A binder for this site has to cover exposed nonpolar side chains while accommodating the acidic groups and loop backbone beside them. Burying hydrocarbon is generally favorable, but a polar group that loses its water needs a new partner. The target is an SsgA family sporulation/cell division regulator from Streptosporangiaceae. All structures and binding outcomes here are computed, and none has been tested by experiment.

Target sequence: MSNREITKGITLWPTDRPDYPLAAVLSYRVSDPYAVRLAFVQGRKETVVYGFARMLLAAGLLDRAGQGDVTVAPHEEVDDYLVLTVTPEHGYPFALYAQREAVQDFLDRAFGLVPLGREYEHLDVNAAITALLREVAP

The starting design is a 70-residue minibinder with three helices: RRYSRSERRNLRALRALIYMIAFEYGSIADPSPRELRKILRELRERTRGKDLSPSETRAELEDIYRSRVR

Predicted complex (target, then binder):
Amino acid sequence: MSNREITKGITLWPTDRPDYPLAAVLSYRVSDPYAVRLAFVQGRKETVVYGFARMLLAAGLLDRAGQGDVTVAPHEEVDDYLVLTVTPEHGYPFALYAQREAVQDFLDRAFGLVPLGREYEHLDVNAAITALLREVAP
Amino acid sequence: RRYSRSERRNLRALRALIYMIAFEYGSIADPSPRELRKILRELRERTRGKDLSPSETRAELEDIYRSRVR
Repeated sequence: MSNREITKGITLWPTDRPDYPLAAVLSYRVSDPYAVRLAFVQGRKETVVYGFARMLLAAGLLDRAGQGDVTVAPHEEVDDYLVLTVTPEHGYPFALYAQREAVQDFLDRAFGLVPLGREYEHLDVNAAITALLREVAP
Repeated sequence: RRYSRSERRNLRALRALIYMIAFEYGSIADPSPRELRKILRELRERTRGKDLSPSETRAELEDIYRSRVR
């Protein structure tokens, strides 16, 4: 069925406090084929979760991508790193270094699960539109 | 912390459709939760009282999205 999932534990380094690394998990599910999740973790609990387009993450490996609550860009000087910026609903942007290889590995596995251009096979568009229009009639 | 499960489900479905639409136009969607709620509200206003097919509804959504992100 389409309950398959790719997860990757990664370390993120705040750009202003790189001596305080954060634990996070990237995840991709076939049932939500256009999206990825970045979840910050303390212990075994997800504290903050950001959902964004899989293509935003992929594009960010090549050039700055995103204008919302997640942006991704190559590090300007060190090719081994990316800069991820997340913006809390009620806060300032928070920039983090991520290892390019870890993100690339995650994306390789996610694209191996659902290839680029095959996402539509896993989204029931008519059902999704029907769900959007399901108002509570008085 | 106590918001509608129906609203959350609707916004998740809308986000998926927006990502799909953007991909088909060769672009990358990045709507905020606030933008998603505005798009959903407008879609409901445009479709109220009409018996649109899924493809007609999708066309309305595409028009709304393009007008707001430009």

Each trial swaps binder residues in the parent, the best design so far. A variant replaces the parent only if its predicted affinity increases.

## Trial 1: position 30

D to E at position 30, in a binder loop, leaves predicted affinity about the same. The longer acid keeps the hydrogen bonds to the target's Q67 and G68 backbone and no longer sits close to the like-charged D69, but this brings no evident benefit. The parent stays.

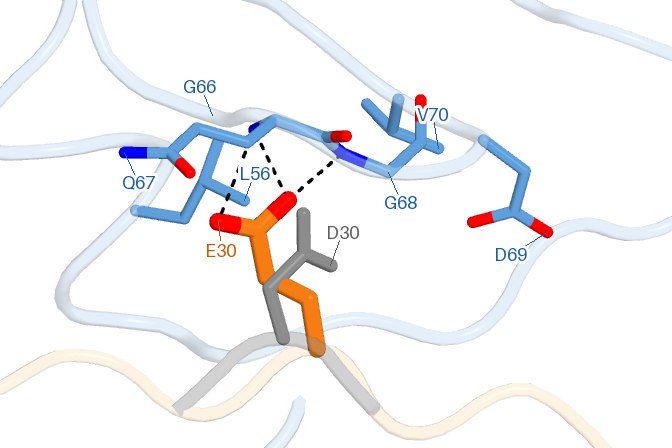
D to E at position 30 near target L56, Q67, G68 and D69, with the old side chain gray, the new one orange and target residues blue. These views use one predicted model apiece and draw its polar contacts as dashes; the description keeps to bonds found in a majority of the models.

## Trial 2: position 28

I to F at position 28, in the same loop, gives a predicted loss. The ring keeps target M55 and L56 and also reaches A59 and A65. The added contacts do not explain the loss; perhaps the loop accommodates the bulk poorly.

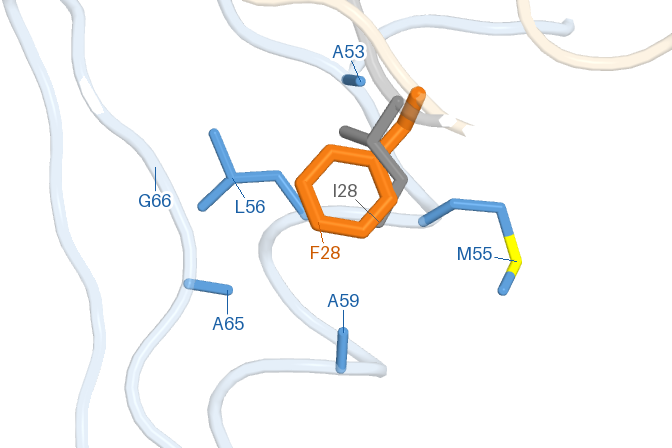
I to F at position 28, with target M55, L56, A59 and A65.

## Trial 3: position 13

With A to I at position 13, in helix 1, predicted affinity increases. Both residues touch target A128 and L132, so the larger side chain probably covers the same nonpolar patch more fully. This variant becomes the parent.

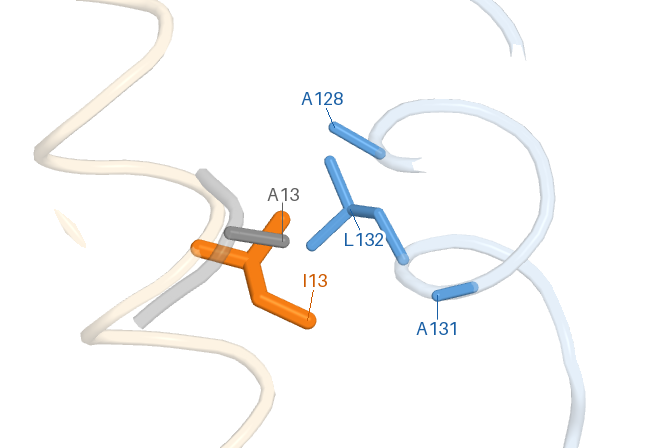
A to I at position 13, with target A128, A131 and L132.

## Trial 4: positions 9, 29, 40 and 57

R to K at position 9, A to R at 29, L to A at 40 and T to I at 57 together cause a large predicted loss. No reliable complex emerges. In the parent, L40 of helix 2 rests against target L132, and T57 of helix 3 against I129 and L133. Shortening L40 could matter, but no swap is isolated.

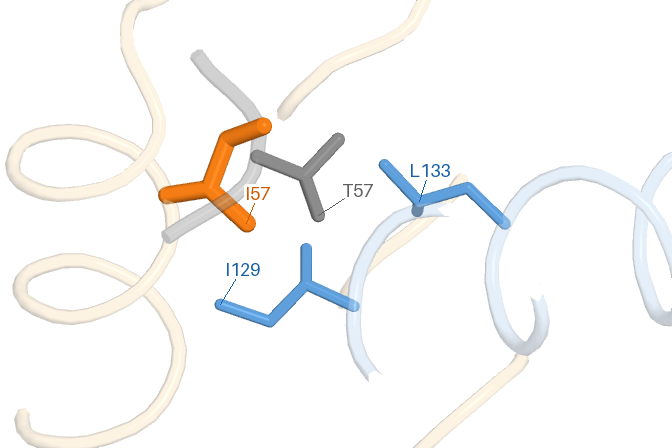
T to I at position 57, with target I129 and L133.

## Trial 5: position 57

T to K at position 57 brings a predicted gain and is carried forward. Lysine keeps target L133, presumably through its hydrocarbon stem, but gives up I129. The binder's R44 also loses its hydrogen bond to the target's L132 backbone. These contacts leave the gain unexplained.

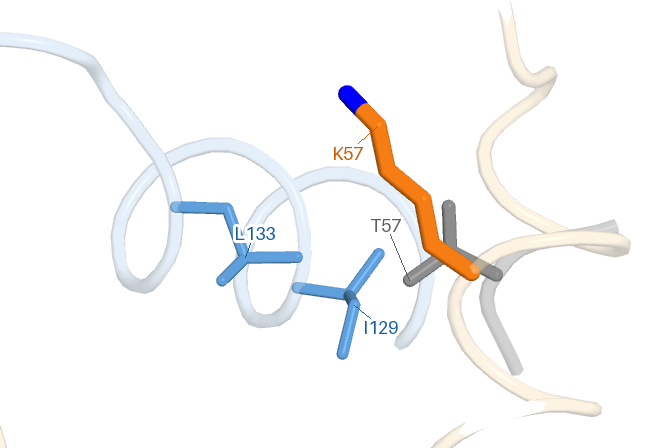
T to K at position 57, with target I129 and L133.

## Trial 6: position 10

Predicted affinity holds steady with N to D at position 10, in helix 1. The similarly sized acid still touches target L132, and the binder's R44 regains its hydrogen bond. The parent stays.

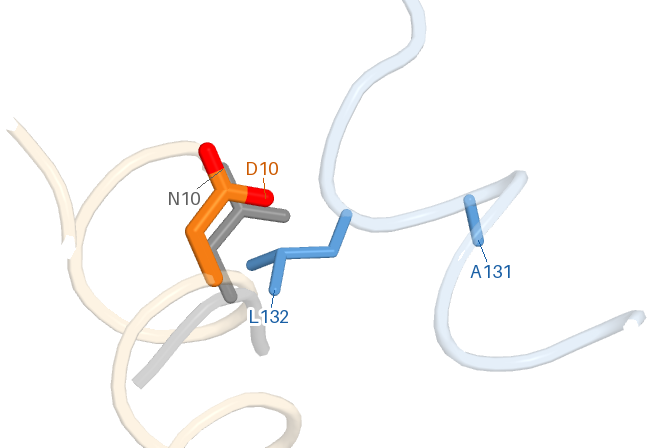
N to D at position 10, with target A131 and L132.

## Trial 7: positions 44, 48, 58 and 61

R to F at position 44, R to H at 48, R to L at 58 and L to I at 61 produce a large predicted loss. In helices 2 and 3, F44 now meets target V136, and L58 meets V125 and I129. However, the binder's L17, P54 and K57 lose target A128, N126 and L133, respectively. The new nonpolar contacts may come at the expense of established ones.

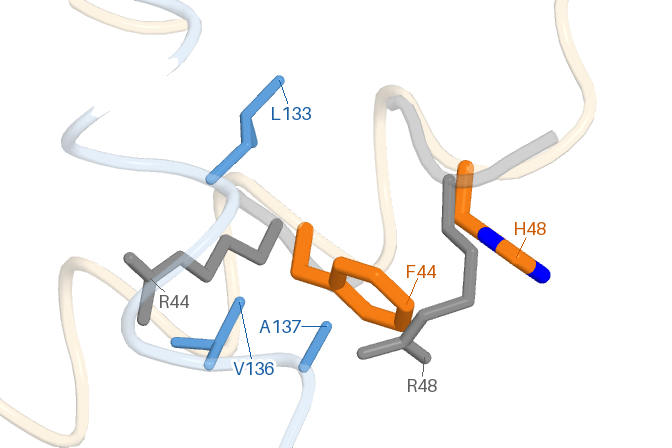
R to F at position 44 and R to H at 48, with target L133, V136 and A137 and the old binder laid onto the new pose.

## Trial 8: positions 10, 23, 29 and 47

For N to D at position 10, F to Q at 23, A to V at 29 and T to L at 47, predicted affinity increases. All four enter the parent.

In helix 1, Q23 keeps target Y34 and M55 and trades L116 and G117 for a hydrogen bond to E119, a natural partner for an amide. In helix 2, L47 settles against target L133, which threonine only grazed. The loop residue V29 makes no lasting contact, and D10 was neutral alone. Other contacts rearrange, with the binder's D30 leaving target L56 and bonding to the D69 backbone. Q23 and L47 are plausible contributors, but neither is tested separately.

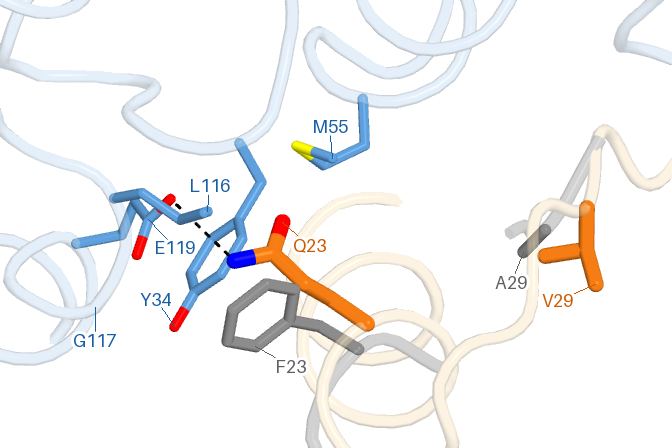
F to Q at position 23 and A to V at 29, with target Y34, M55, L116, G117 and E119.

## Trial 9: position 58

R to K at position 58, in helix 3, makes little difference to predicted affinity. Lysine leans on target V125, and the binder's K57 gains hydrogen bonds to target N126 and T130. Such bonds may merely replace those made with water. The parent stays.

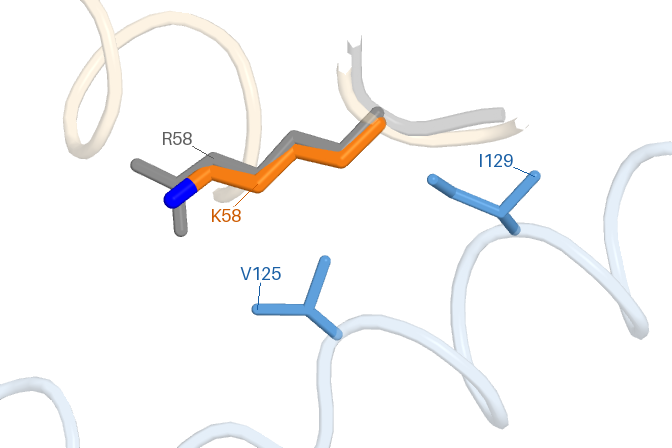
R to K at position 58, with target V125 and I129.

## Trial 10: position 16

A to S at position 16, in helix 1, yields neither a predicted gain nor a loss. The hydroxyl bonds to target D32, which alanine only brushed, perhaps just repaying the cost of shedding water. Alanine is retained.

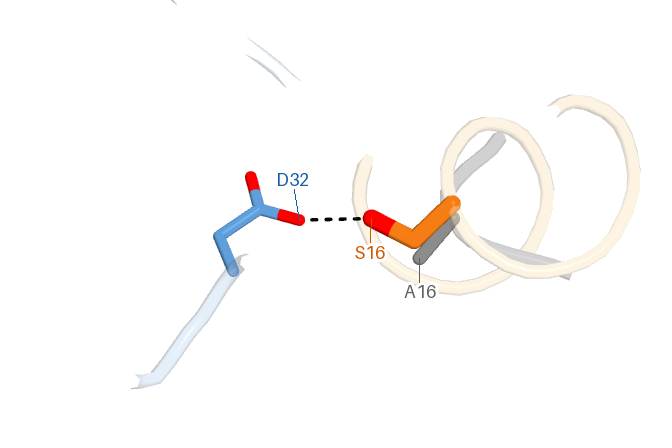
A to S at position 16, with target D32.

## Trial 11: position 19

With Y to L at position 19, in helix 1, predicted affinity is essentially unchanged. Leucine keeps target Y34, A35 and A53 but loses F52, while the binder's R15 bonds to the target's G51 backbone. An aromatic ring seems optional here, though tyrosine remains in the parent.

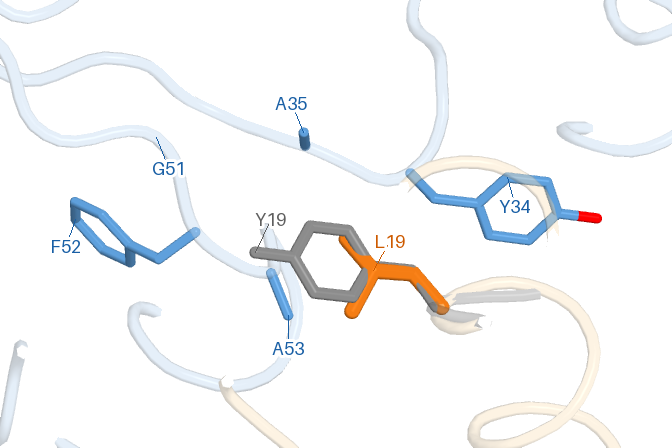
Y to L at position 19, with target Y34, A35, F52 and A53.

## Trial 12: position 54

P to D at position 54, in helix 3, leaves predicted affinity level. Aspartate preserves the contact with target N126 and adds a hydrogen bond to it, to no apparent advantage. Proline stays.

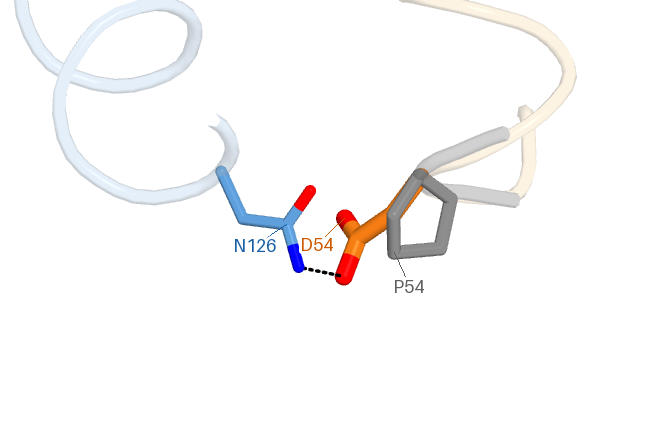
P to D at position 54, with target N126.

## Trial 13: position 43

L to G at position 43, in helix 2, causes a large predicted loss. Leucine only skims target L132 and L133, yet without it the binder's L17 loses target V125 and M20 loses L123. It probably supports the binder's fold, and flexible glycine also tends to weaken helices.

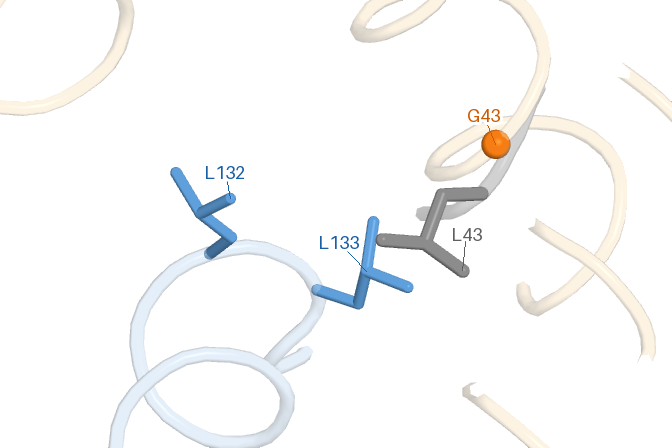
L to G at position 43, with target L132 and L133.

## Trial 14: positions 17, 40, 43 and 54

With L to A at position 17, L to W at 40, L to M at 43 and P to A at 54, predicted affinity decreases sharply. The binder shifts on the target. In helix 1, A17 hardly reaches the surface where leucine covered target V125 and A128, while W40 moves from target L132 to L133. Removing bulk in one place and adding it in another may spoil the fit.

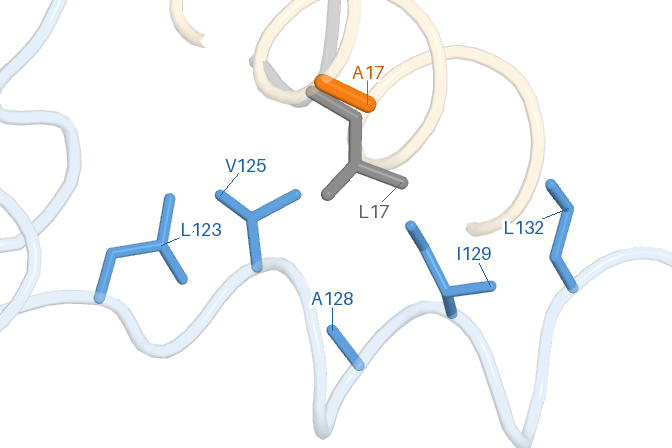
L to A at position 17, with target V125, A128 and I129.

## Trial 15: position 43

L to S at position 43 gives a predicted loss, milder than with glycine. The binder's L17 again loses target V125, and D10 loses L132. Both small replacements fit the idea that leucine's nonpolar bulk holds the binding face in shape.

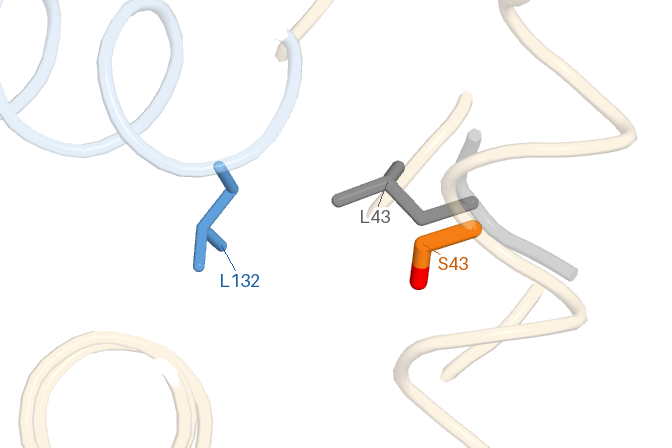
L to S at position 43, with target L132.

## Trial 16: position 17

Predicted affinity decreases steeply with L to R at position 17. No dependable binding arrangement is found. Leucine lies against target V125 and A128, a nonpolar surface that likely cannot compensate for burying arginine's charge.

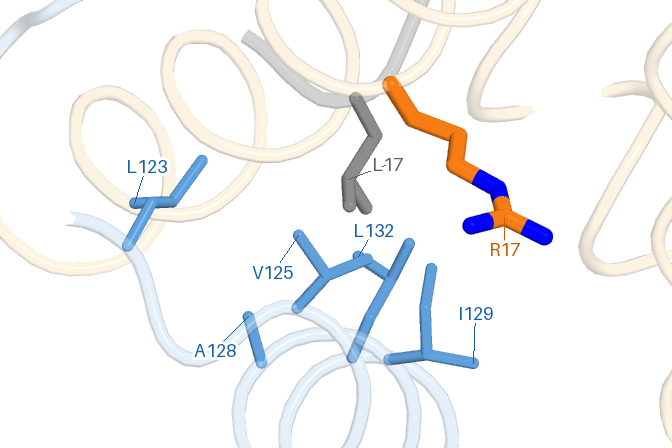
L to R at position 17, with target V125, A128, I129 and L132.

## Trial 17: positions 9, 10, 16 and 30

R to G at position 9, D to L at 10, A to M at 16 and D to S at 30 result in a large predicted loss. S30 bonds to target D69 without the charge repulsion, and L10 keeps L132. M16 reaches target L123 as the binder's M20 loses it. Crowding there, or glycine in helix 1, could be responsible.

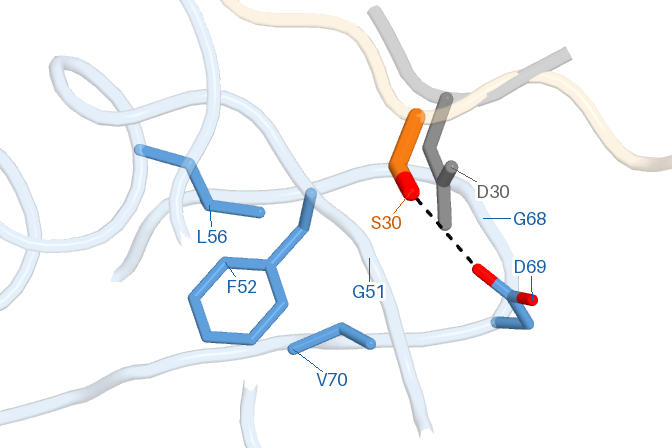
D to S at position 30, with target L56, G68 and D69.

## Trial 18: positions 14, 23, 30 and 54

L to D at position 14, Q to K at 23, D to N at 30 and P to A at 54 lead to a large predicted loss. The complex is too uncertain to read contacts from. Putting an acid in helix 1 where L14 met target L132 is a plausible cause, though the other swaps may contribute.

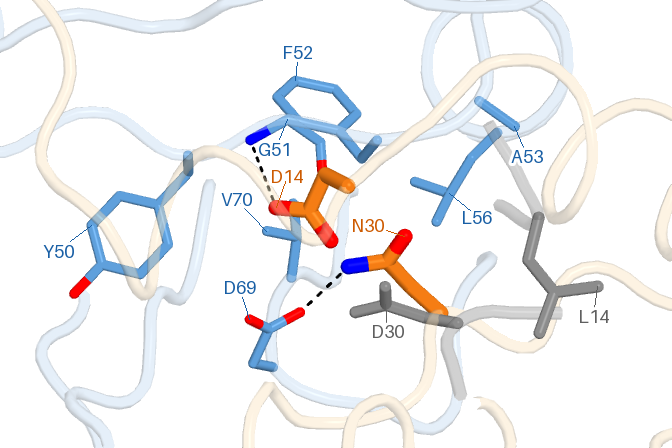
D to N at position 30 and L to D at 14, with target F52, A53, L56 and D69.

## What the predictions favor

The best design comes from trial 8 and carries D10, I13, Q23, V29, L47 and K57. It has a confidently modelled interface and a large predicted gain over the start.

Final sequence: RRYSRSERRDLRILRALIYMIAQEYGSIVDPSPRELRKILRELRERLRGKDLSPSEKRAELEDIYRSRVR

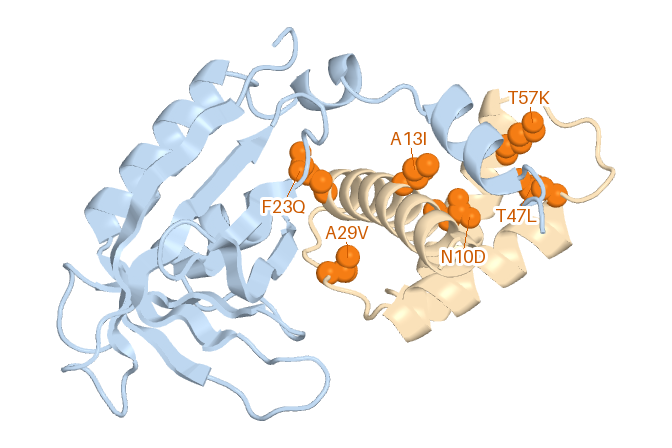
The final complex, with the target pale blue, the binder pale orange and side chains that differ from the start as orange spheres.

The predictions favor aliphatic side chains at binder positions 13, 14, 17, 40 and 47, covering the target's helical surface from V125 to L133. Isoleucine is preferred to alanine at 13, lysine to threonine at 57, and leucine at 43 appears to brace the arrangement. Around target Y34, they support nonpolar contact from binder positions 19 and 20, with tyrosine or leucine serving at 19. The best design also offers Q23 to target E119, and D30 and R44 to the target's backbone.

The changes to avoid are a charge like arginine's at 17, a small residue at 43 and phenylalanine at 28. Extra hydrogen bonds from 16, 54 or 57 offer no predicted gain in themselves.